Editing a minibinder against CutA

The target is the periplasmic divalent cation tolerance protein CutA from Sphingomonadales.

Target sequence: MGRTCAGTARVSDNGAALIWCPFPDVESAKAAAQVLLEERLVACANIAPAMTSVFRYKDKVQSATEAGALFKTTGALLDAAIERLAALHPYDTPAISGWHADSAPQTTVGWLHDETVGGD

Starting binder sequence: NKERRKLKAAIRAYRRYVAVRSKQERRYYKMKRKAGKSKKAQKALAEEKAVLRRMGRVMSDMAEDILRRRRQLQ

Here is the predicted structure of the unmutated complex.
Amino acid sequence: MGRTCAGTARVSDNGAALIWCPFPDVESAKAAAQVLLEERLVACANIAPAMTSVFRYKDKVQSATEAGALFKTTGALLDAAIERLAALHPYDTPAISGWHADSAPQTTVGWLHDETVGGD
Amino acid sequence: NKERRKLKAAIRAYRRYVAVRSKQERRYYKMKRKAGKSKKAQKALAEEKAVLRRMGRVMSDMAEDILRRRRQLQ
């Protein structure tokens, strides 16, 4: 994988990428995952069924129980998968975070490409 | 090589089409939440849902073409 200074090609486009997003419940996370997998924009989703979300709303710290989903895809598909997830998500402004993995085994990267429309 | 450039272009086209469908899908669900039971409102929902189904079939065909192109390069 080539890497150079500012203004260079993205080194992780051929590598792994991850997306984290909370959901109101497991069933909504499964529904979004089903669509993303069927459309071959992600290779899998790991769903944590219960987590405590803590946040500030109108100057008060509040909490709720949510599900968390970790989606795995290729670097080339990261932005497209995020955009699609935002459209599928039951919240109007879901807290979606995505990032390129700094490294992953070649077998993992190969599997991500095999299960998606891939990229370069 | 020429075939790898065609594959990359197909993937980019797929990504753009996904974006277009996502906008259409958001519009449909907004309409559905606000729709009354009138014949006019229900007809509009059905027409929009038919568009989404057609777009889904196009996306499936595009994804299958991408997978086929990738296999041919192996």

All structures and binding changes here are computed predictions, not experimental observations.

1. Binder Arg70, in helix 2, hydrogen-bonds to the backbone of target His113, Thr116 and Val117. Is R70N affinity-enhancing, affinity-reducing or affinity-neutral? Strongly affinity-reducing, by prediction. The variant has no reliable pose. Asparagine can donate hydrogen bonds, but probably lacks the reach to replace arginine.

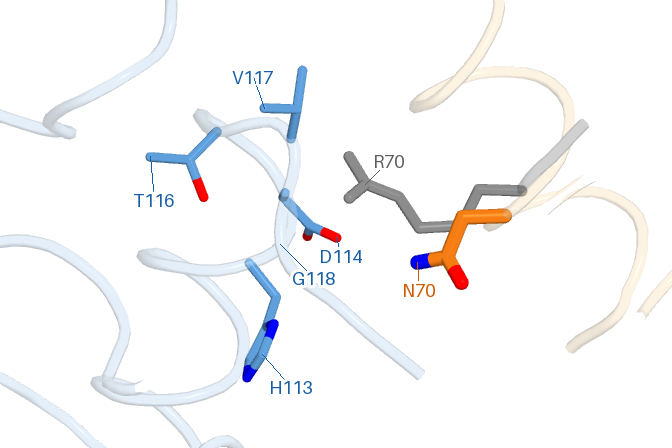
R70N near target His113, Thr116 and Val117, with the old side chain gray, the new one orange and target residues blue. Throughout, dashed lines are the polar contacts of just the one model drawn; a bond that most other predictions lack is treated as absent in the text.

2. Binder Ile11, in helix 1, rests against target Gly119. Does binding rise after I11T? No, it is predicted to fall. The variant cannot be placed with confidence. Smaller, polar threonine may cover the glycine's exposed backbone less well.

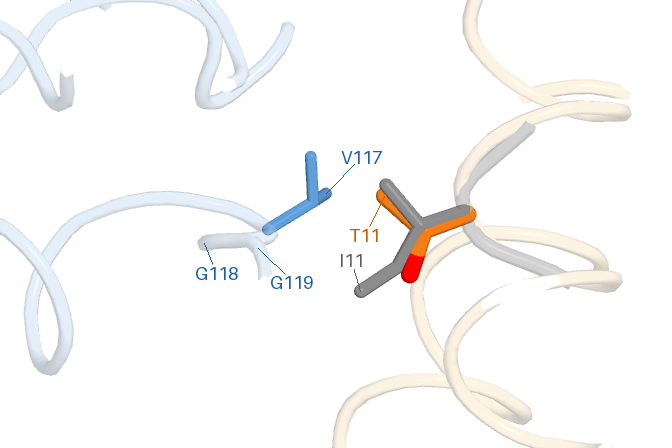
I11T laid onto the incumbent's pose, beside target Val117, Gly118 and Gly119.

3. Binder Glu25, in helix 1, forms a salt bridge with target Arg84. What would happen if E25V were introduced? Predicted binding would weaken. The pose becomes uncertain, plausibly because valine offers the arginine no opposite charge.

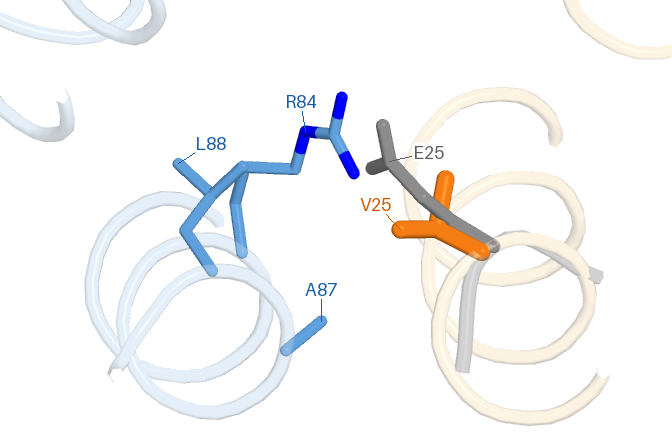
E25V laid onto the incumbent's pose, near target Arg84, Ala87 and Leu88.

4. Binder Lys8 lies against target Asp120, the chain's last residue. How should K8L be categorised? As affinity-neutral in the prediction, so it is not kept. Leucine still touches Asp120, while binder Arg70 loses its hydrogen bond to target Val117. The lysine's charge apparently adds little here.

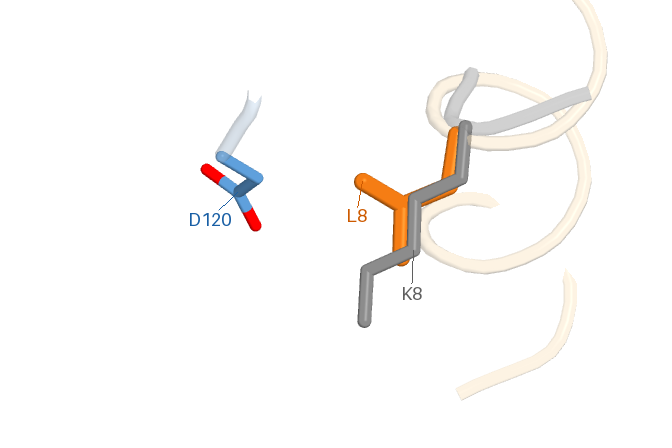
K8L beside target Asp120.

5. With binder Ile11 still against target Gly119, does I11L raise binding? No, computed binding falls. No dependable pose emerges. Leucine matches isoleucine in size and hydrophobicity but branches farther from the backbone, so this result and threonine's suggest that both shape and nonpolar bulk matter.

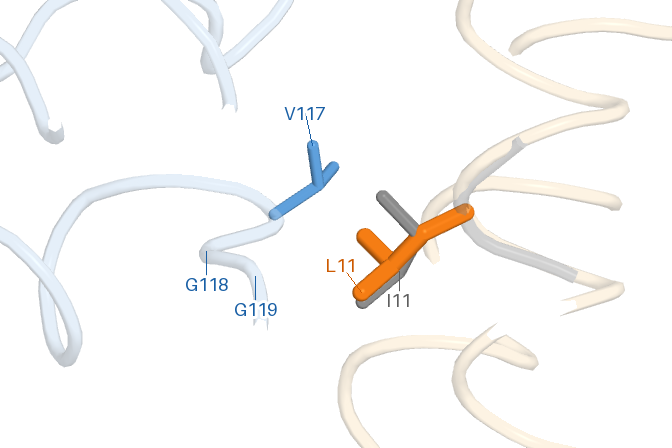
I11L laid onto the incumbent's pose, beside target Val117, Gly118 and Gly119.

6. Binder Val18, in helix 1, contacts target Leu41 and Arg84. Suppose V18R were introduced: what would happen? Little change in binding is expected, and the incumbent stays. The binder adopts a different pose, however, with Arg18 against target Asn14 and His113. A long cation may fit poorly beside Arg84, and the tie says little about the original site.

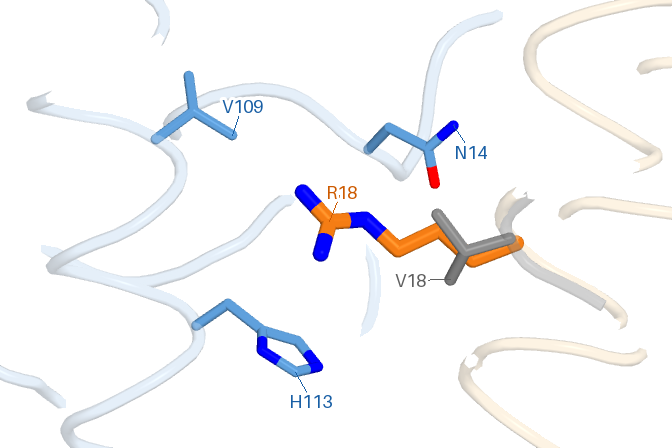
V18R near target Asn14, Val109 and His113, with the old binder laid onto the variant's pose.

7. Binder Arg15 only grazes target Ala76, Leu77 and Ala80. Does R15T enhance affinity, reduce it or leave it alone? It greatly enhances predicted affinity, and this variant becomes the incumbent. Thr15 settles against Ala80. Binder Ile11 gains contact with target Val117, Val18 loses target Leu41, and Arg70 trades its backbone bond with target Val117 for one with Asp114. A compact side chain probably suits this nonpolar patch better than a long, charged one.

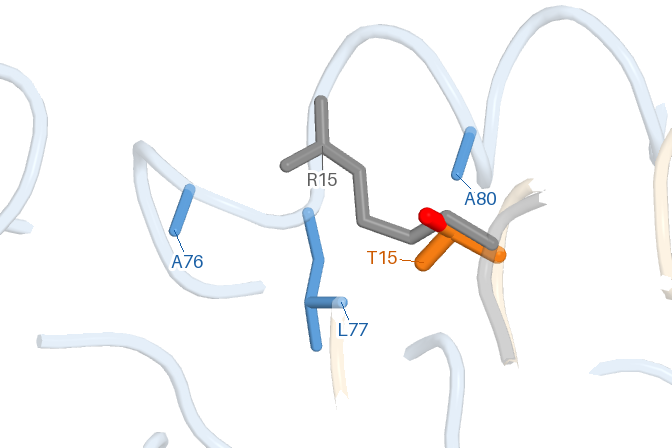
R15T beside target Ala76, Leu77 and Ala80.

8. In the incumbent, which now carries R15T, binder Val18 touches only target Arg84. Does binding rise after V18I? Yes, it is predicted to rise, and the edit is carried forward. Ile18 keeps the Arg84 contact and regains target Leu41. Its extra carbon likely fills a small gap while preserving valine's branching.

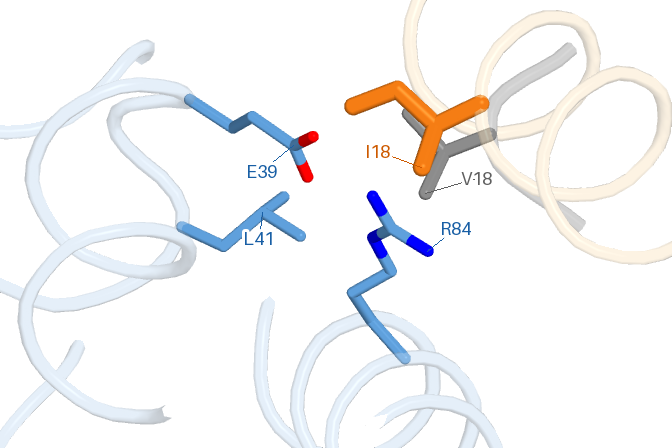
V18I among target Glu39, Leu41 and Arg84.

9. Binder Arg70 now bonds to the backbone of target His113, Asp114 and Thr116. What would R70E do? It would sharply weaken modelled binding. The variant finds no convincing placement. Glutamate cannot donate hydrogen bonds to backbone carbonyls, and its charge may also be unwelcome near Asp114.

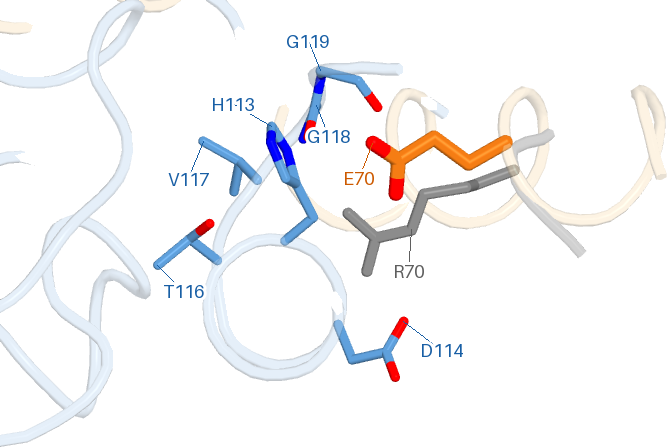
R70E beside the target segment from His113 to Gly119.

10. Binder Ile66, in helix 2, makes a hydrophobic contact with target Val117. Which category fits I66Y? Affinity-reducing, by a wide predicted margin. With the pose unresolved, one can only infer that the large, rigid ring crowds a spot suited to isoleucine.

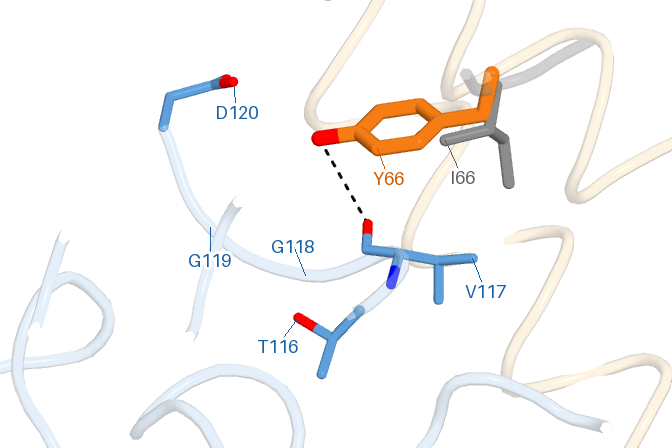
I66Y beside the target segment from Thr116 to Asp120.

11. Binder Met59, in helix 2, leans on target Glu39. Does M59R increase binding? Yes, computed binding increases, and this edit joins R15T and V18I in the incumbent. Arg59 also lies against Glu39. Positive charge near target Glu38 and Glu39 may help, but no salt bridge appears, so the contacts alone do not explain the gain.

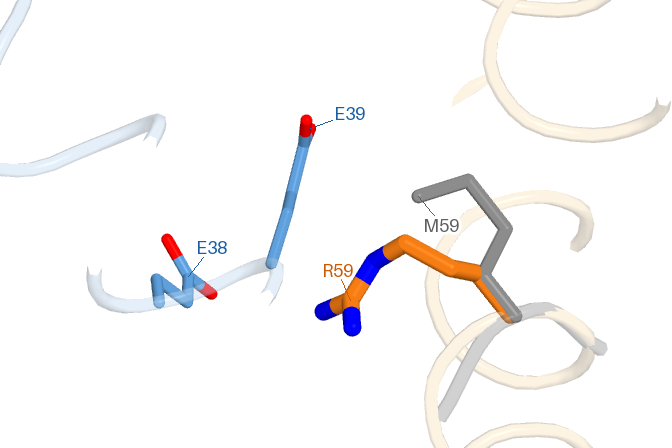
M59R beside target Glu38 and Glu39.

12. Binder Tyr14, in helix 1, hydrogen-bonds to the backbone of target Glu39 and touches target Val117. What would follow from Y14W? Binding would be expected to weaken greatly. No trustworthy pose remains. Tryptophan is bulkier and lacks the hydroxyl, so it probably cannot reproduce tyrosine's bond.

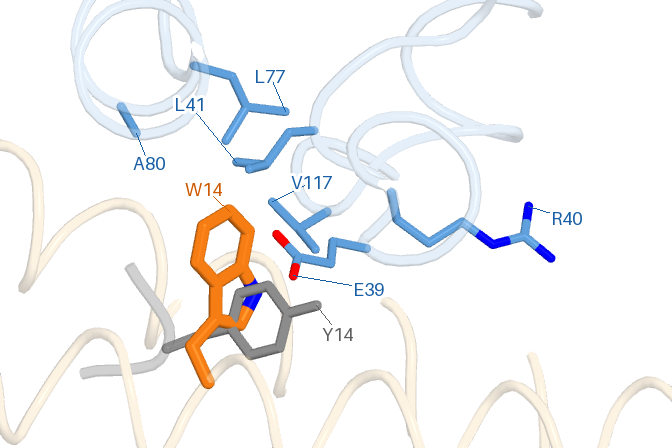
Y14W near target Glu39, Arg40, Leu41 and Val117.

13. Binder Glu25 still pairs with target Arg84. Is E25K enhancing, reducing or neutral for affinity? Severely reducing, according to the prediction. The binder's placement is unclear. Like valine, lysine cannot form the salt bridge, and it would also set a positive charge against the arginine.

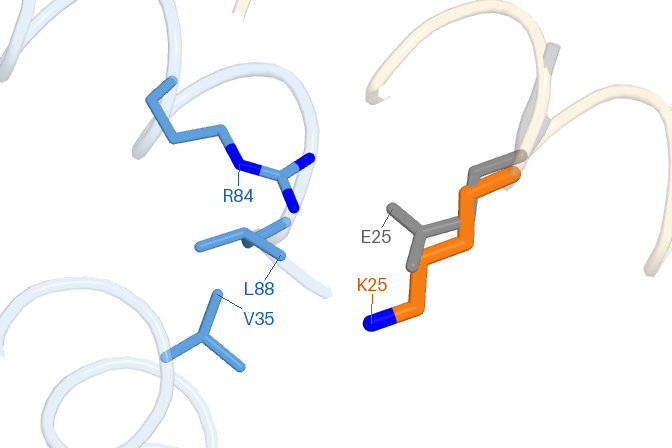
E25K laid onto the incumbent's pose, near target Val35, Arg84 and Leu88.

14. Binder Arg4, near the start of helix 1, has no consistent target contact. Does binding rise after R4G? No, predicted binding stays flat, and the incumbent is unchanged. Gly4 makes no lasting contact either, though binder Ile11 loses touch with target Gly119. Position 4 seems peripheral to the interface.

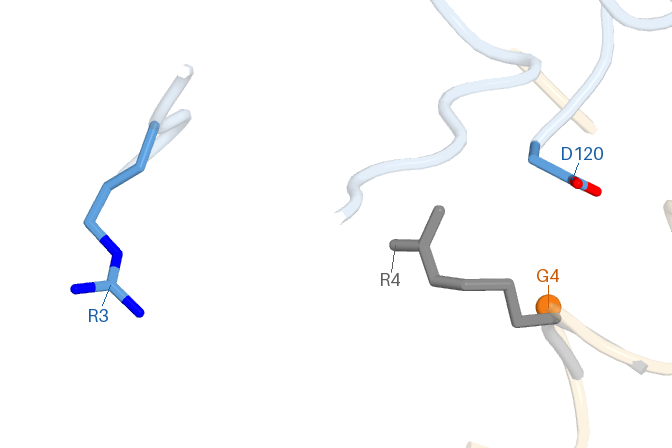
R4G shown with target Arg3 and Asp120.

15. Binder Tyr14 retains its backbone bond to target Glu39 and its contact with target Val117. What would happen with Y14F? Computed binding would drop steeply. The variant has no well-defined pose. Phenylalanine removes only the hydroxyl, which points to that group's hydrogen bond as an anchor and agrees with the tryptophan result.

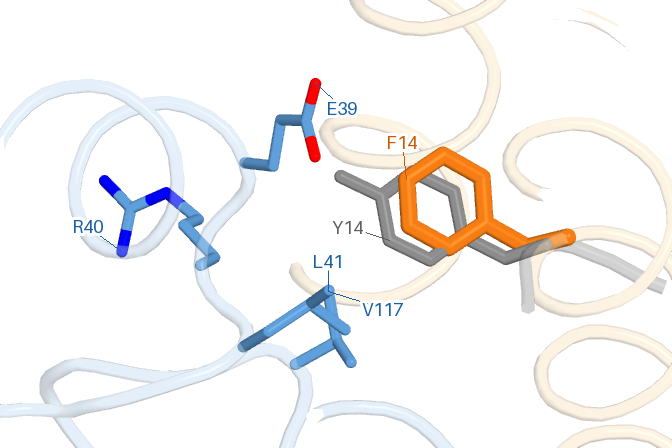
Y14F laid onto the incumbent's pose, near target Glu39, Arg40, Leu41 and Val117.

16. In the incumbent, binder Arg70 bonds to the backbone of target His113, Thr116 and Val117. How is R70A best categorised? As heavily affinity-reducing in the prediction. Confidence in the pose is lost. Alanine, asparagine and glutamate all lack arginine's long reach and guanidinium group, which likely hold this stretch of backbone.

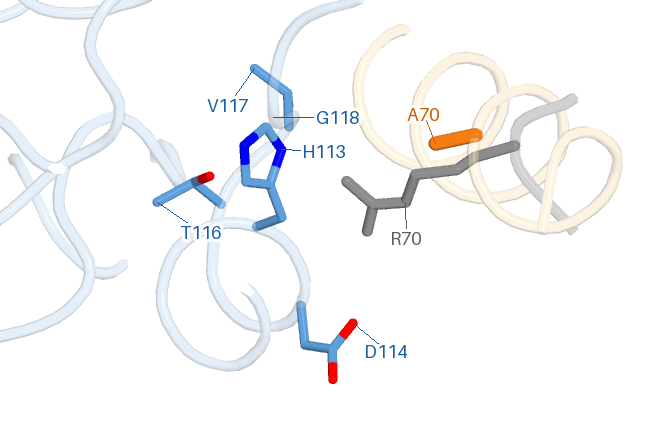
R70A laid onto the incumbent's pose, beside target His113, Thr116 and Val117.

17. Binder Leu7, in helix 1, makes no persistent contact with the target. Does L7Y lift binding? No, modelled binding stays level, and the edit is not adopted. Tyr7 hydrogen-bonds to the backbone of target Val117, while binder Arg70 loses its bond there and gains contact with target Asp114. The new bond may simply replace the old one.

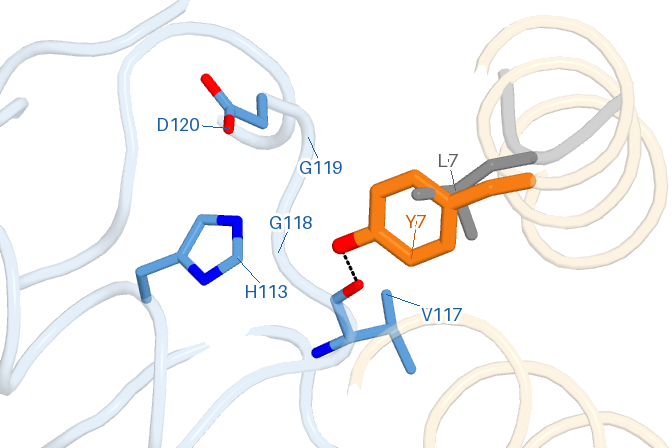
L7Y near target His113, Val117 and Gly119.

The best design overall carries R15T, V18I and M59R. It is predicted to bind far better than the starting design, and its interface is modelled with confidence.

Final binder sequence: NKERRKLKAAIRAYTRYIAVRSKQERRYYKMKRKAGKSKKAQKALAEEKAVLRRMGRVRSDMAEDILRRRRQLQ

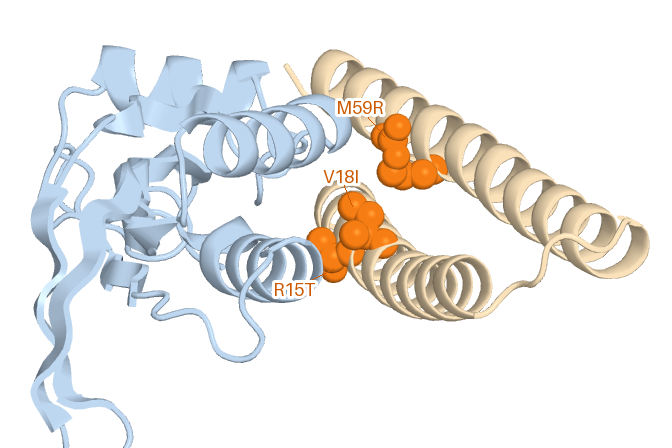
The whole final complex, with the target pale blue, the binder pale orange and the side chains that differ from the start as orange spheres.

What does this target want from a binder? The predictions favor well-placed polar anchors: Arg70 for the target backbone around His113 to Val117, Tyr14 with its hydroxyl for the backbone of target Glu39, and Glu25 for target Arg84. Around these, they favor closely fitted side chains, with Ile11 against target Gly119, Ile66 against Val117, Ile18 between Leu41 and Arg84, and compact Thr15 against Ala80. Arginine is preferred to methionine at binder position 59, beside target Glu39. Binder Ser22 also bonds to target Arg84, and Leu67 touches target Arg40, though neither is tested by an edit.

The predictions argue against shortening Arg70, removing the Tyr14 hydroxyl, neutralising or reversing the charge of Glu25, swapping Ile11 even for leucine, or placing a bulky ring at position 66. Binder positions 4, 7 and 8 tolerate the edits tried, with no predicted gain.